Editing a helical minibinder against a DUF551 domain

On the DUF551 domain-containing protein from Eubacteriales, the binder covered a few strands and the long loop beside them. A tyrosine and a tryptophan on the strands joined two loop tyrosines in an aromatic patch, bordered by acidic side chains and an arginine. All structures and outcomes described here were computed, and none was confirmed by experiment.

Target sequence: MDRLTIPDEHIEGGIRRTVIDARAVRKEAMTIYWALKKYEDTGLTPEEIMDGELLTGWIPVSERLPDESDYYCVTIENTETGDRIEQTIWFAHKDDYYTEESEWRELADYEKVIAWRKHAPYSLED

Starting binder, 89 residues: SEEEEKERLVEKLKEELIEKIMKEADELLEKAKTSEEIFEARYYLFKKIIAELKKIFEEYEVIEKKDLSYIFRAVARALRAKVNAKAAQ

Backbone model:
Amino acid sequence: MDRLTIPDEHIEGGIRRTVIDARAVRKEAMTIYWALKKYEDTGLTPEEIMDGELLTGWIPVSERLPDESDYYCVTIENTETGDRIEQTIWFAHKDDYYTEESEWRELADYEKVIAWRKHAPYSLED
Amino acid sequence: SEEEEKERLVEKLKEELIEKIMKEADELLEKAKTSEEIFEARYYLFKKIIAELKKIFEEYEVIEKKDLSYIFRAVARALRAKVNAKAAQ
């Protein structure tokens, strides 16, 4: 996809930002709208995209945890054997009234989550 | 003491919720034949656990968020054990 915006200029001591020309923006309004819509329809933030979520889909728990309670796809490591499995389990977020700390439910004592990603089968969105 | 009475209440509520959820899990998991049906049953049961915890929180002034966490953790662990036992049959 061709670039629609002018990149920031890296100069000695910082970044020079380009002044935005309102006429140029109006001229490309529909192109800009549909490009933005494509990004918004992914459901990802720019930060998520830059963190490589599009490349692997998996987020290490050491990097961040989910921001709301739901089911997520996870990689679970058996702490006794080192074996790894993929599963869908519940994450309880600390902002909810039913949990004091954010934690993964449904784990056995010998299991830990090492990575997660969104799980959105069509039936759960309804 | 007050602490001992609270601990007895928390344990009672935990055991009652486990019993209620396990009974409903038996009914739902007997009907569920596909992975998708099992997941839907698990999802429903988790939502029910959360709804029951809300009732407990609203009904009992002495019950704190940490007590709800403790109860939820116990019920969730019991449910996973039941799901695993059904899969082994």
């Amino acid at each position: 996809m061709d670039r629609l915006t002018i990149p920031d200029e890296h100069i000695e001591g910082g970044i020079r930002r380009t002044v935005i020309d309102a006429r140029a923006v109006r001229k490309e309004a529909m192109t800009i709208y549909w490009a933005l819509k494509k990004y918004e329809d992914t459901g990802l933030t720019p930060e998520e995209i830059m963190d490589g979520e599009l490349l692997t889909g998996w987020i290490p728990v050491s990097e961040r945890l989910p921001d709301e309670s739901d089911y997520y796809c996870v990689t679970i490591e058996n702490t006794e054997t080192g074996d790894r499995i993929e599963q869908t389990i519940w994450f309880a977020h600390k902002d909810d009234y039913y949990t004091e700390e954010s934690e993964w439910r449904e784990l056995a004592d010998y299991e830990k989550v090492i990575a997660w990603r969104k799980h959105a089968p069509y039936s759960l969105e309804d | 003491s007050e602490e001992e009475e609270k601990e007895r209440l928390v344990e009672k509520l935990k055991e009652e919720l486990i019993e209620k959820i396990m009974k409903e899990a038996d009914e739902l998991l007997e009907k569920a034949k596909t992975s998708e049906e099992i997941f839907e049953a698990r999802y429903y049961l988790f939502k029910k656990i959360i709804a029951e915890l809300k009732k407990i929180f609203e009904e009992y002034e002495v019950i704190e968020k940490k007590d709800l966490s403790y109860i939820f953790r116990a019920v969730a662990r019991a449910l996973r054990a039941k799901v695993n036992a059904k899969a082994a049959q």

The binder's second helix lay against target Tyr71, Trp90, Tyr97 and Tyr98. Its third helix shared part of this patch and extended arginines toward target Glu103, Asp109 and Glu111. Each candidate was made by editing the current lead, initially this starting binder, and was compared with it.

Binding was first examined for Ile50→Tyr, and the prediction was a loss. In helix 2, isoleucine had rested against target Trp90 and Tyr98, with a backbone hydrogen bond to Tyr97. The candidate could not be placed reliably on the target, perhaps because tyrosine was too bulky for this site. Isoleucine stayed.

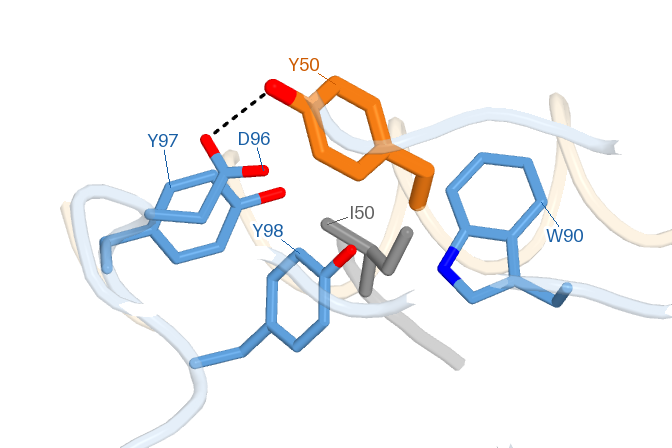
Ile50→Tyr, with the old side chain gray, the new one orange, and target Trp90, Asp96, Tyr97 and Tyr98 blue. The close-ups each come from a single predicted structure, whose polar contacts are dashed; the text follows the consensus of the predictions, so the two can differ.

Tyr43→Met was a loss for predicted binding. This helix 2 tyrosine had leaned on target Tyr71, and without it no dependable binding arrangement emerged. A flexible methionine may have been a poor substitute for contact between rings, and the edit was dropped.

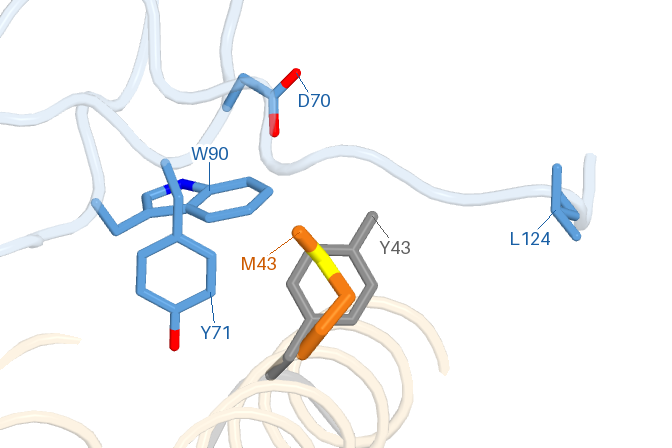
Tyr43→Met near target Asp70, Tyr71, Trp90 and Leu124.

Computed against the current lead, Ala76→Ser + Asn84→Leu came out about flat for binding. In helix 3, Ala76 had grazed target Arg105 and Glu106, whereas serine settled against Arg105. Neither residue at binder position 84 held a steady contact. The pair was not kept.

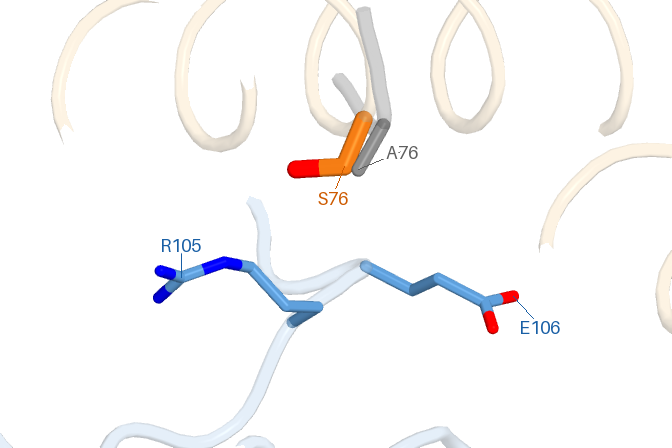
Ala76→Ser beside target Arg105 and Glu106.

For Tyr43→Val, modelled binding fell below that of the current lead. The ring that had met target Tyr71 was removed, and the binder's placement again became uncertain. With both methionine and valine faring worse, hydrophobicity alone seemed insufficient here, and tyrosine remained.

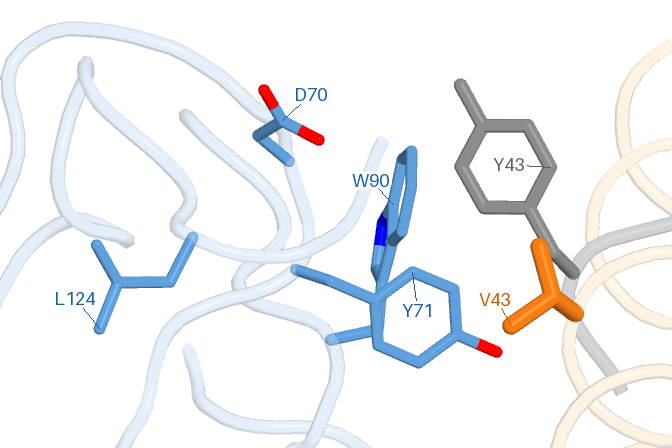
Tyr43→Val with target Asp70, Tyr71, Trp90 and Leu124.

Phe46→Met was a gain for predicted binding. Methionine in helix 2 touched the same target residues as phenylalanine: Tyr71, Trp90 and Glu106. Binder Arg42 gained packing and a hydrogen bond with target Tyr71, and binder Ser69 traded a hydrogen bond to the target backbone for one to Arg105, although binder Phe57 and Lys65 lost some contact with the loop. The flexible side chain may have let the helices settle more favorably. This candidate became the current lead.

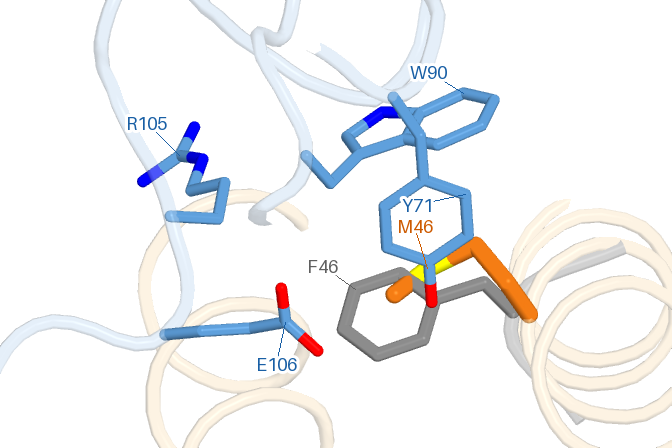
Phe46→Met among target Tyr71, Trp90, Arg105 and Glu106.

Set against this new lead, Phe72→Glu was strongly negative for computed binding. The helix 3 phenylalanine had nestled against target Trp90, Tyr98 and Arg105. Glutamate formed a salt bridge with Arg105 but gave up both aromatic partners, and binder Ile50 lost contacts with the loop tyrosines. The ion pair apparently could not repay the lost nonpolar packing, so phenylalanine stayed.

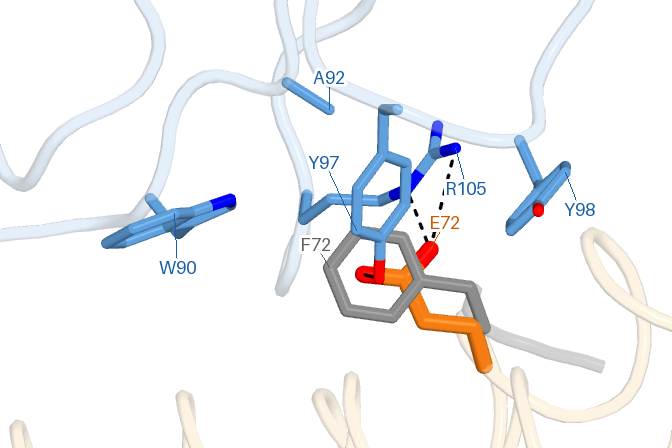
Phe72→Glu with target Trp90, Tyr97, Tyr98 and Arg105.

When binding was examined for Ala76→Ser alone, the prediction was a gain. Serine, like alanine, only brushed target Arg105 and Glu106, so the contacts did not explain the result. The earlier neutral candidate had also carried Phe46 and Leu84, either of which might have mattered. Ser76 joined Met46 in the current lead.

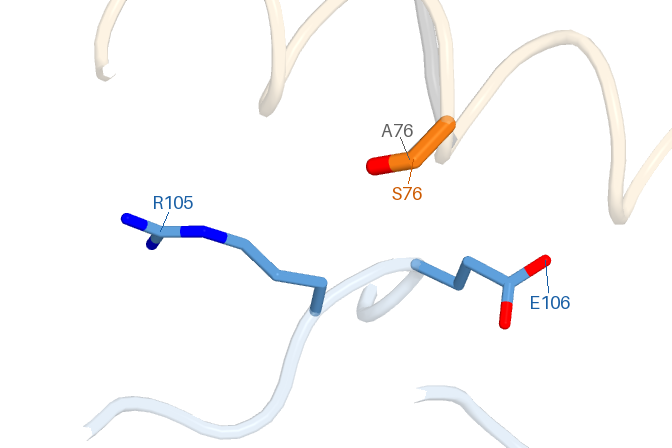
Ala76→Ser next to target Arg105 and Glu106.

Ile50→Tyr, applied to this updated lead, was a large loss for predicted binding. Isoleucine had fitted among target Trp90, Tyr97 and Tyr98, and tyrosine once more left the complex unresolved. A loss in both backgrounds suggested a site with little room for a large, polar-tipped ring. The edit was discarded.

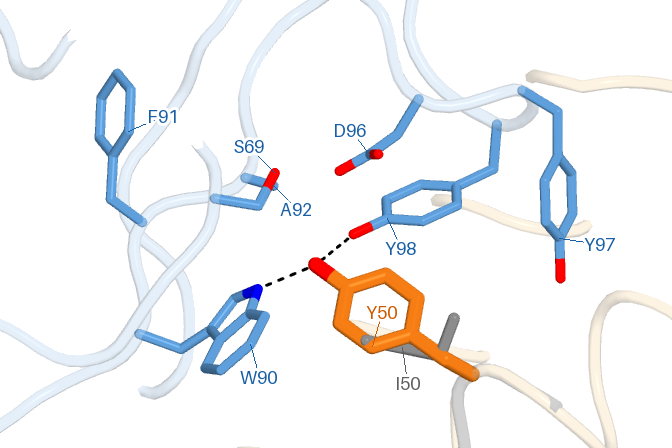
Ile50→Tyr amid target residues including Trp90, Tyr97 and Tyr98.

The computed comparison for Ser35→Asp was essentially flat for binding. Neither side chain at this helix 2 position engaged the target steadily, which probably left the added charge little to act on. Neighboring binder Glu36 lost its contact with target Tyr122, and the current lead stood.

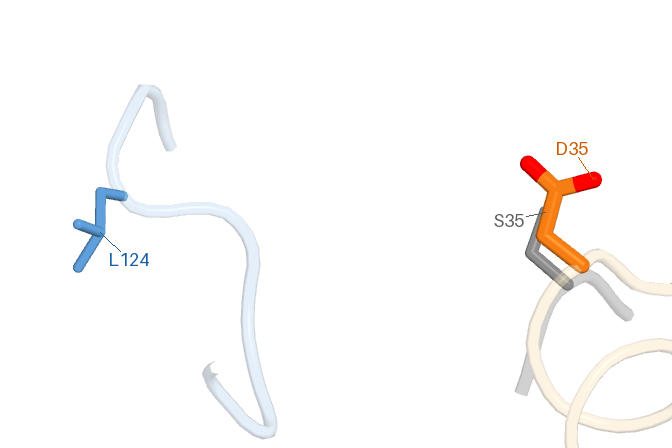
Ser35→Asp shown with target Leu124.

For Ser35→Thr, predicted binding was also on a par with the current lead. Threonine found no lasting partner, and the same Glu36 contact disappeared. Binder position 35 appeared tolerant of both charge and branching, and serine was retained.

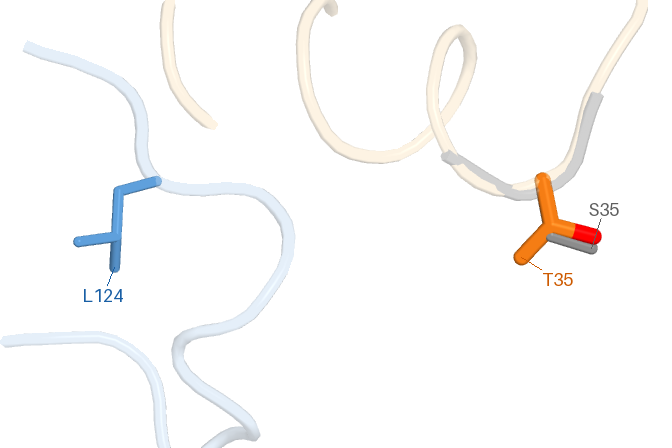
Ser35→Thr shown with target Leu124.

Phe39→Leu + Ala51→Lys was neutral for modelled binding. In helix 2, Phe39 had pressed against target Tyr71 and His119, while leucine only skimmed Thr88 and His119. Binder position 51 remained at the fringe of target Tyr97. Binder Arg42 lost its hydrogen bond to target Tyr71, and binder Arg80 gained packing against target Gln87. These shifts may have offset one another, and neither edit was kept.

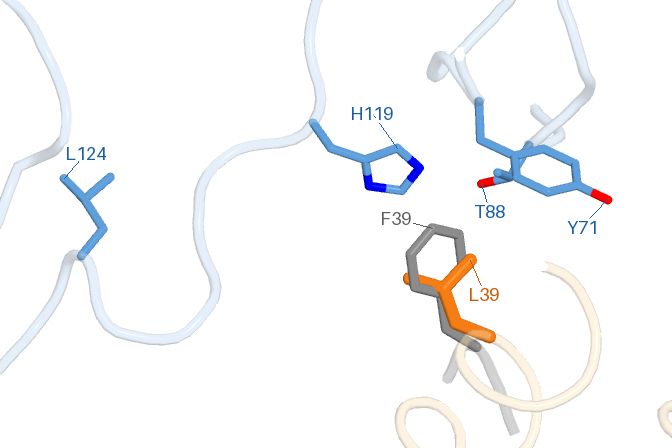
Phe39→Leu near target Tyr71, Thr88, His119 and Leu124.

Computed against the current lead, Glu36→Leu + Leu79→Lys was sharply negative for binding. Glu36 in helix 2 had touched target Tyr122, and Leu79 in helix 3 had just reached target Tyr71 and Glu106. The candidate had no trustworthy bound position. Losing the Tyr122 contact had been tolerated before, which cast some suspicion on the lysine, but neither edit was tested alone. Both were dropped.

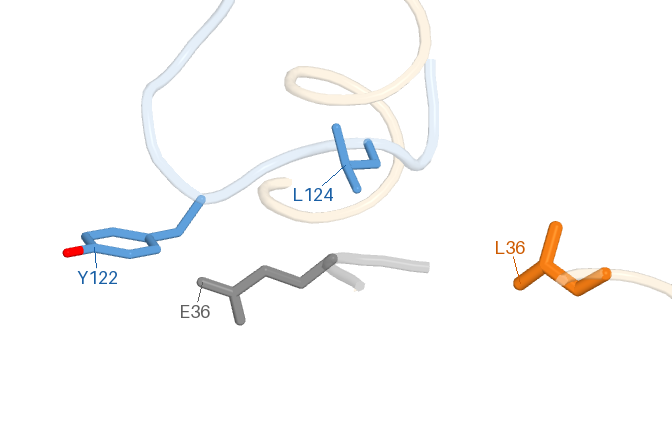
Glu36→Leu laid onto the earlier design's pose, with target Tyr122 and Leu124.

Binding was next examined for Met46→His, and the prediction was a large loss. Histidine kept methionine's contacts with target Tyr71, Trp90 and Glu106 and added hydrogen bonds to Tyr71 and Glu106. However, binder Arg42 and Asn84 lost hydrogen bonds to target Tyr71 and Gln87, respectively. Stripping water from a polar ring may have cost more than its new bonds returned, and methionine stayed.

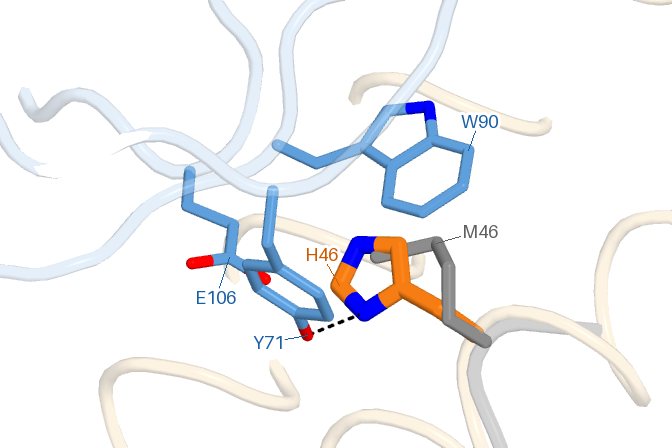
Met46→His among target Tyr71, Trp90 and Glu106.

Arg77→Pro was predicted to be binding-neutral. This helix 3 arginine had made a salt bridge with target Asp109 and a hydrogen bond to the backbone of Leu107. Proline instead lay against target Glu106, while binder Arg80 gained packing with target Gln87. The salt bridge thus seemed dispensable, though tolerance of proline in a helix was unusual. The current lead was unchanged.

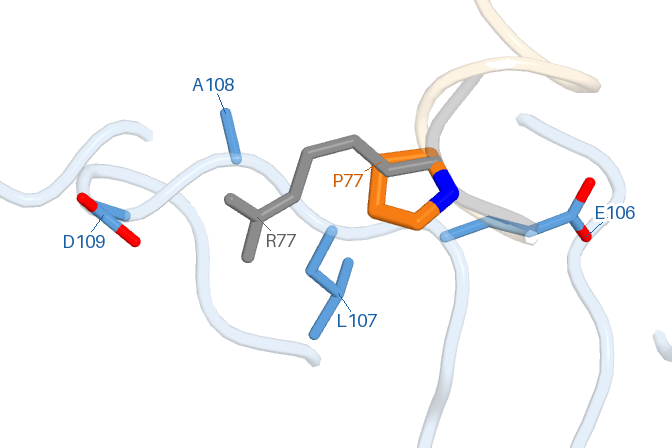
Arg77→Pro beside target Glu106, Leu107, Ala108 and Asp109.

Compared with the current lead, Glu61→Pro + Asn84→Leu was positive for computed binding. Binder position 61, in a loop, had no stable target contact before or after. In helix 3, leucine replaced asparagine's hydrogen bond to target Gln87 with a glancing touch, and binder Arg80 gained packing against target Ile89. Proline may have stiffened the loop, or leucine may have helped seat Arg80, but neither edit could be credited alone. Both were carried forward.

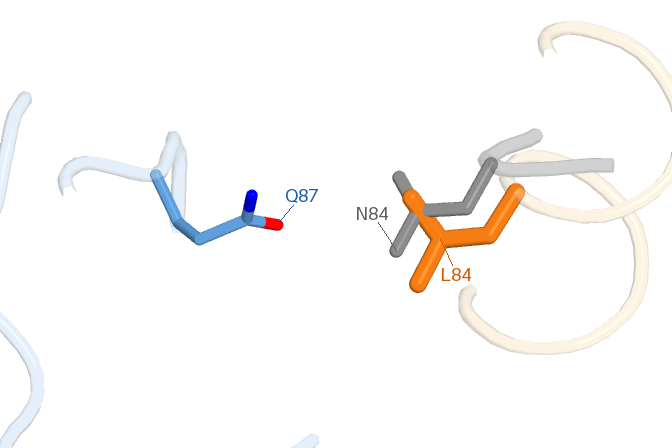
Asn84→Leu next to target Gln87.

For Arg42→Met + Ser76→Thr, predicted binding fell far below that of the current lead. Arg42 in helix 2 had hydrogen-bonded to target Tyr71 and the backbone of Thr88 and formed a salt bridge with Glu106. Methionine retained only the packing against Tyr71, and binder Met46, Phe57 and Arg80 also lost contacts. Threonine, like serine, scarcely met target Arg105 and Glu106. Loss of the arginine's polar network was the likelier cause, although the edits were not separated. Neither was kept.

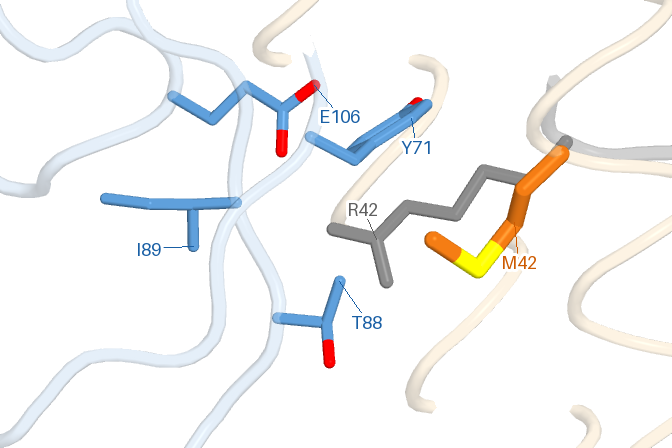
Arg42→Met with target Tyr71, Thr88, Ile89 and Glu106.

The best design carried Phe46→Met + Glu61→Pro + Ala76→Ser + Asn84→Leu. Its interface was modelled with confidence, and its predicted binding was far better than that of the starting binder.

Final sequence: SEEEEKERLVEKLKEELIEKIMKEADELLEKAKTSEEIFEARYYLMKKIIAELKKIFEEYPVIEKKDLSYIFRAVSRALRAKVLAKAAQ

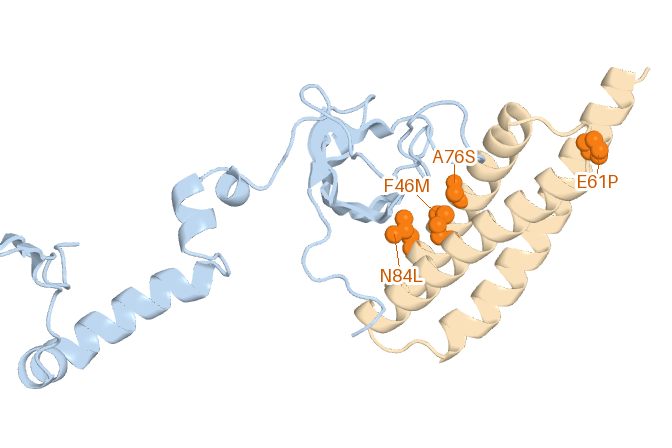
The whole final complex, with the target pale blue, the binder pale orange, and side chains that differ from the start as orange spheres.

Against this target, the predictions favored a closely fitted, largely nonpolar center over Tyr71, Trp90, Tyr97 and Tyr98. On the binder, that meant an aromatic ring at 43, flexible methionine at 46, compact isoleucine at 50 and phenylalanine at 72. Around this center, the favored design used Arg42 to link target Tyr71, Thr88 and Glu106, and the unedited Arg73 and Arg80 to pair with target Glu103 and Glu111. Serine at binder position 76 was also favored, as were Pro61 and Leu84 together, while positions 35 and 77, and 39 and 51 as a pair, tolerated the edits tried. The predictions argued against aliphatic replacements at 43, a bulky ring at 50, and the paired edits that removed Arg42 or put lysine at 79. They also disfavored histidine at 46 and glutamate at 72, even though these polar side chains brought new hydrogen bonds or a salt bridge to the center of the interface.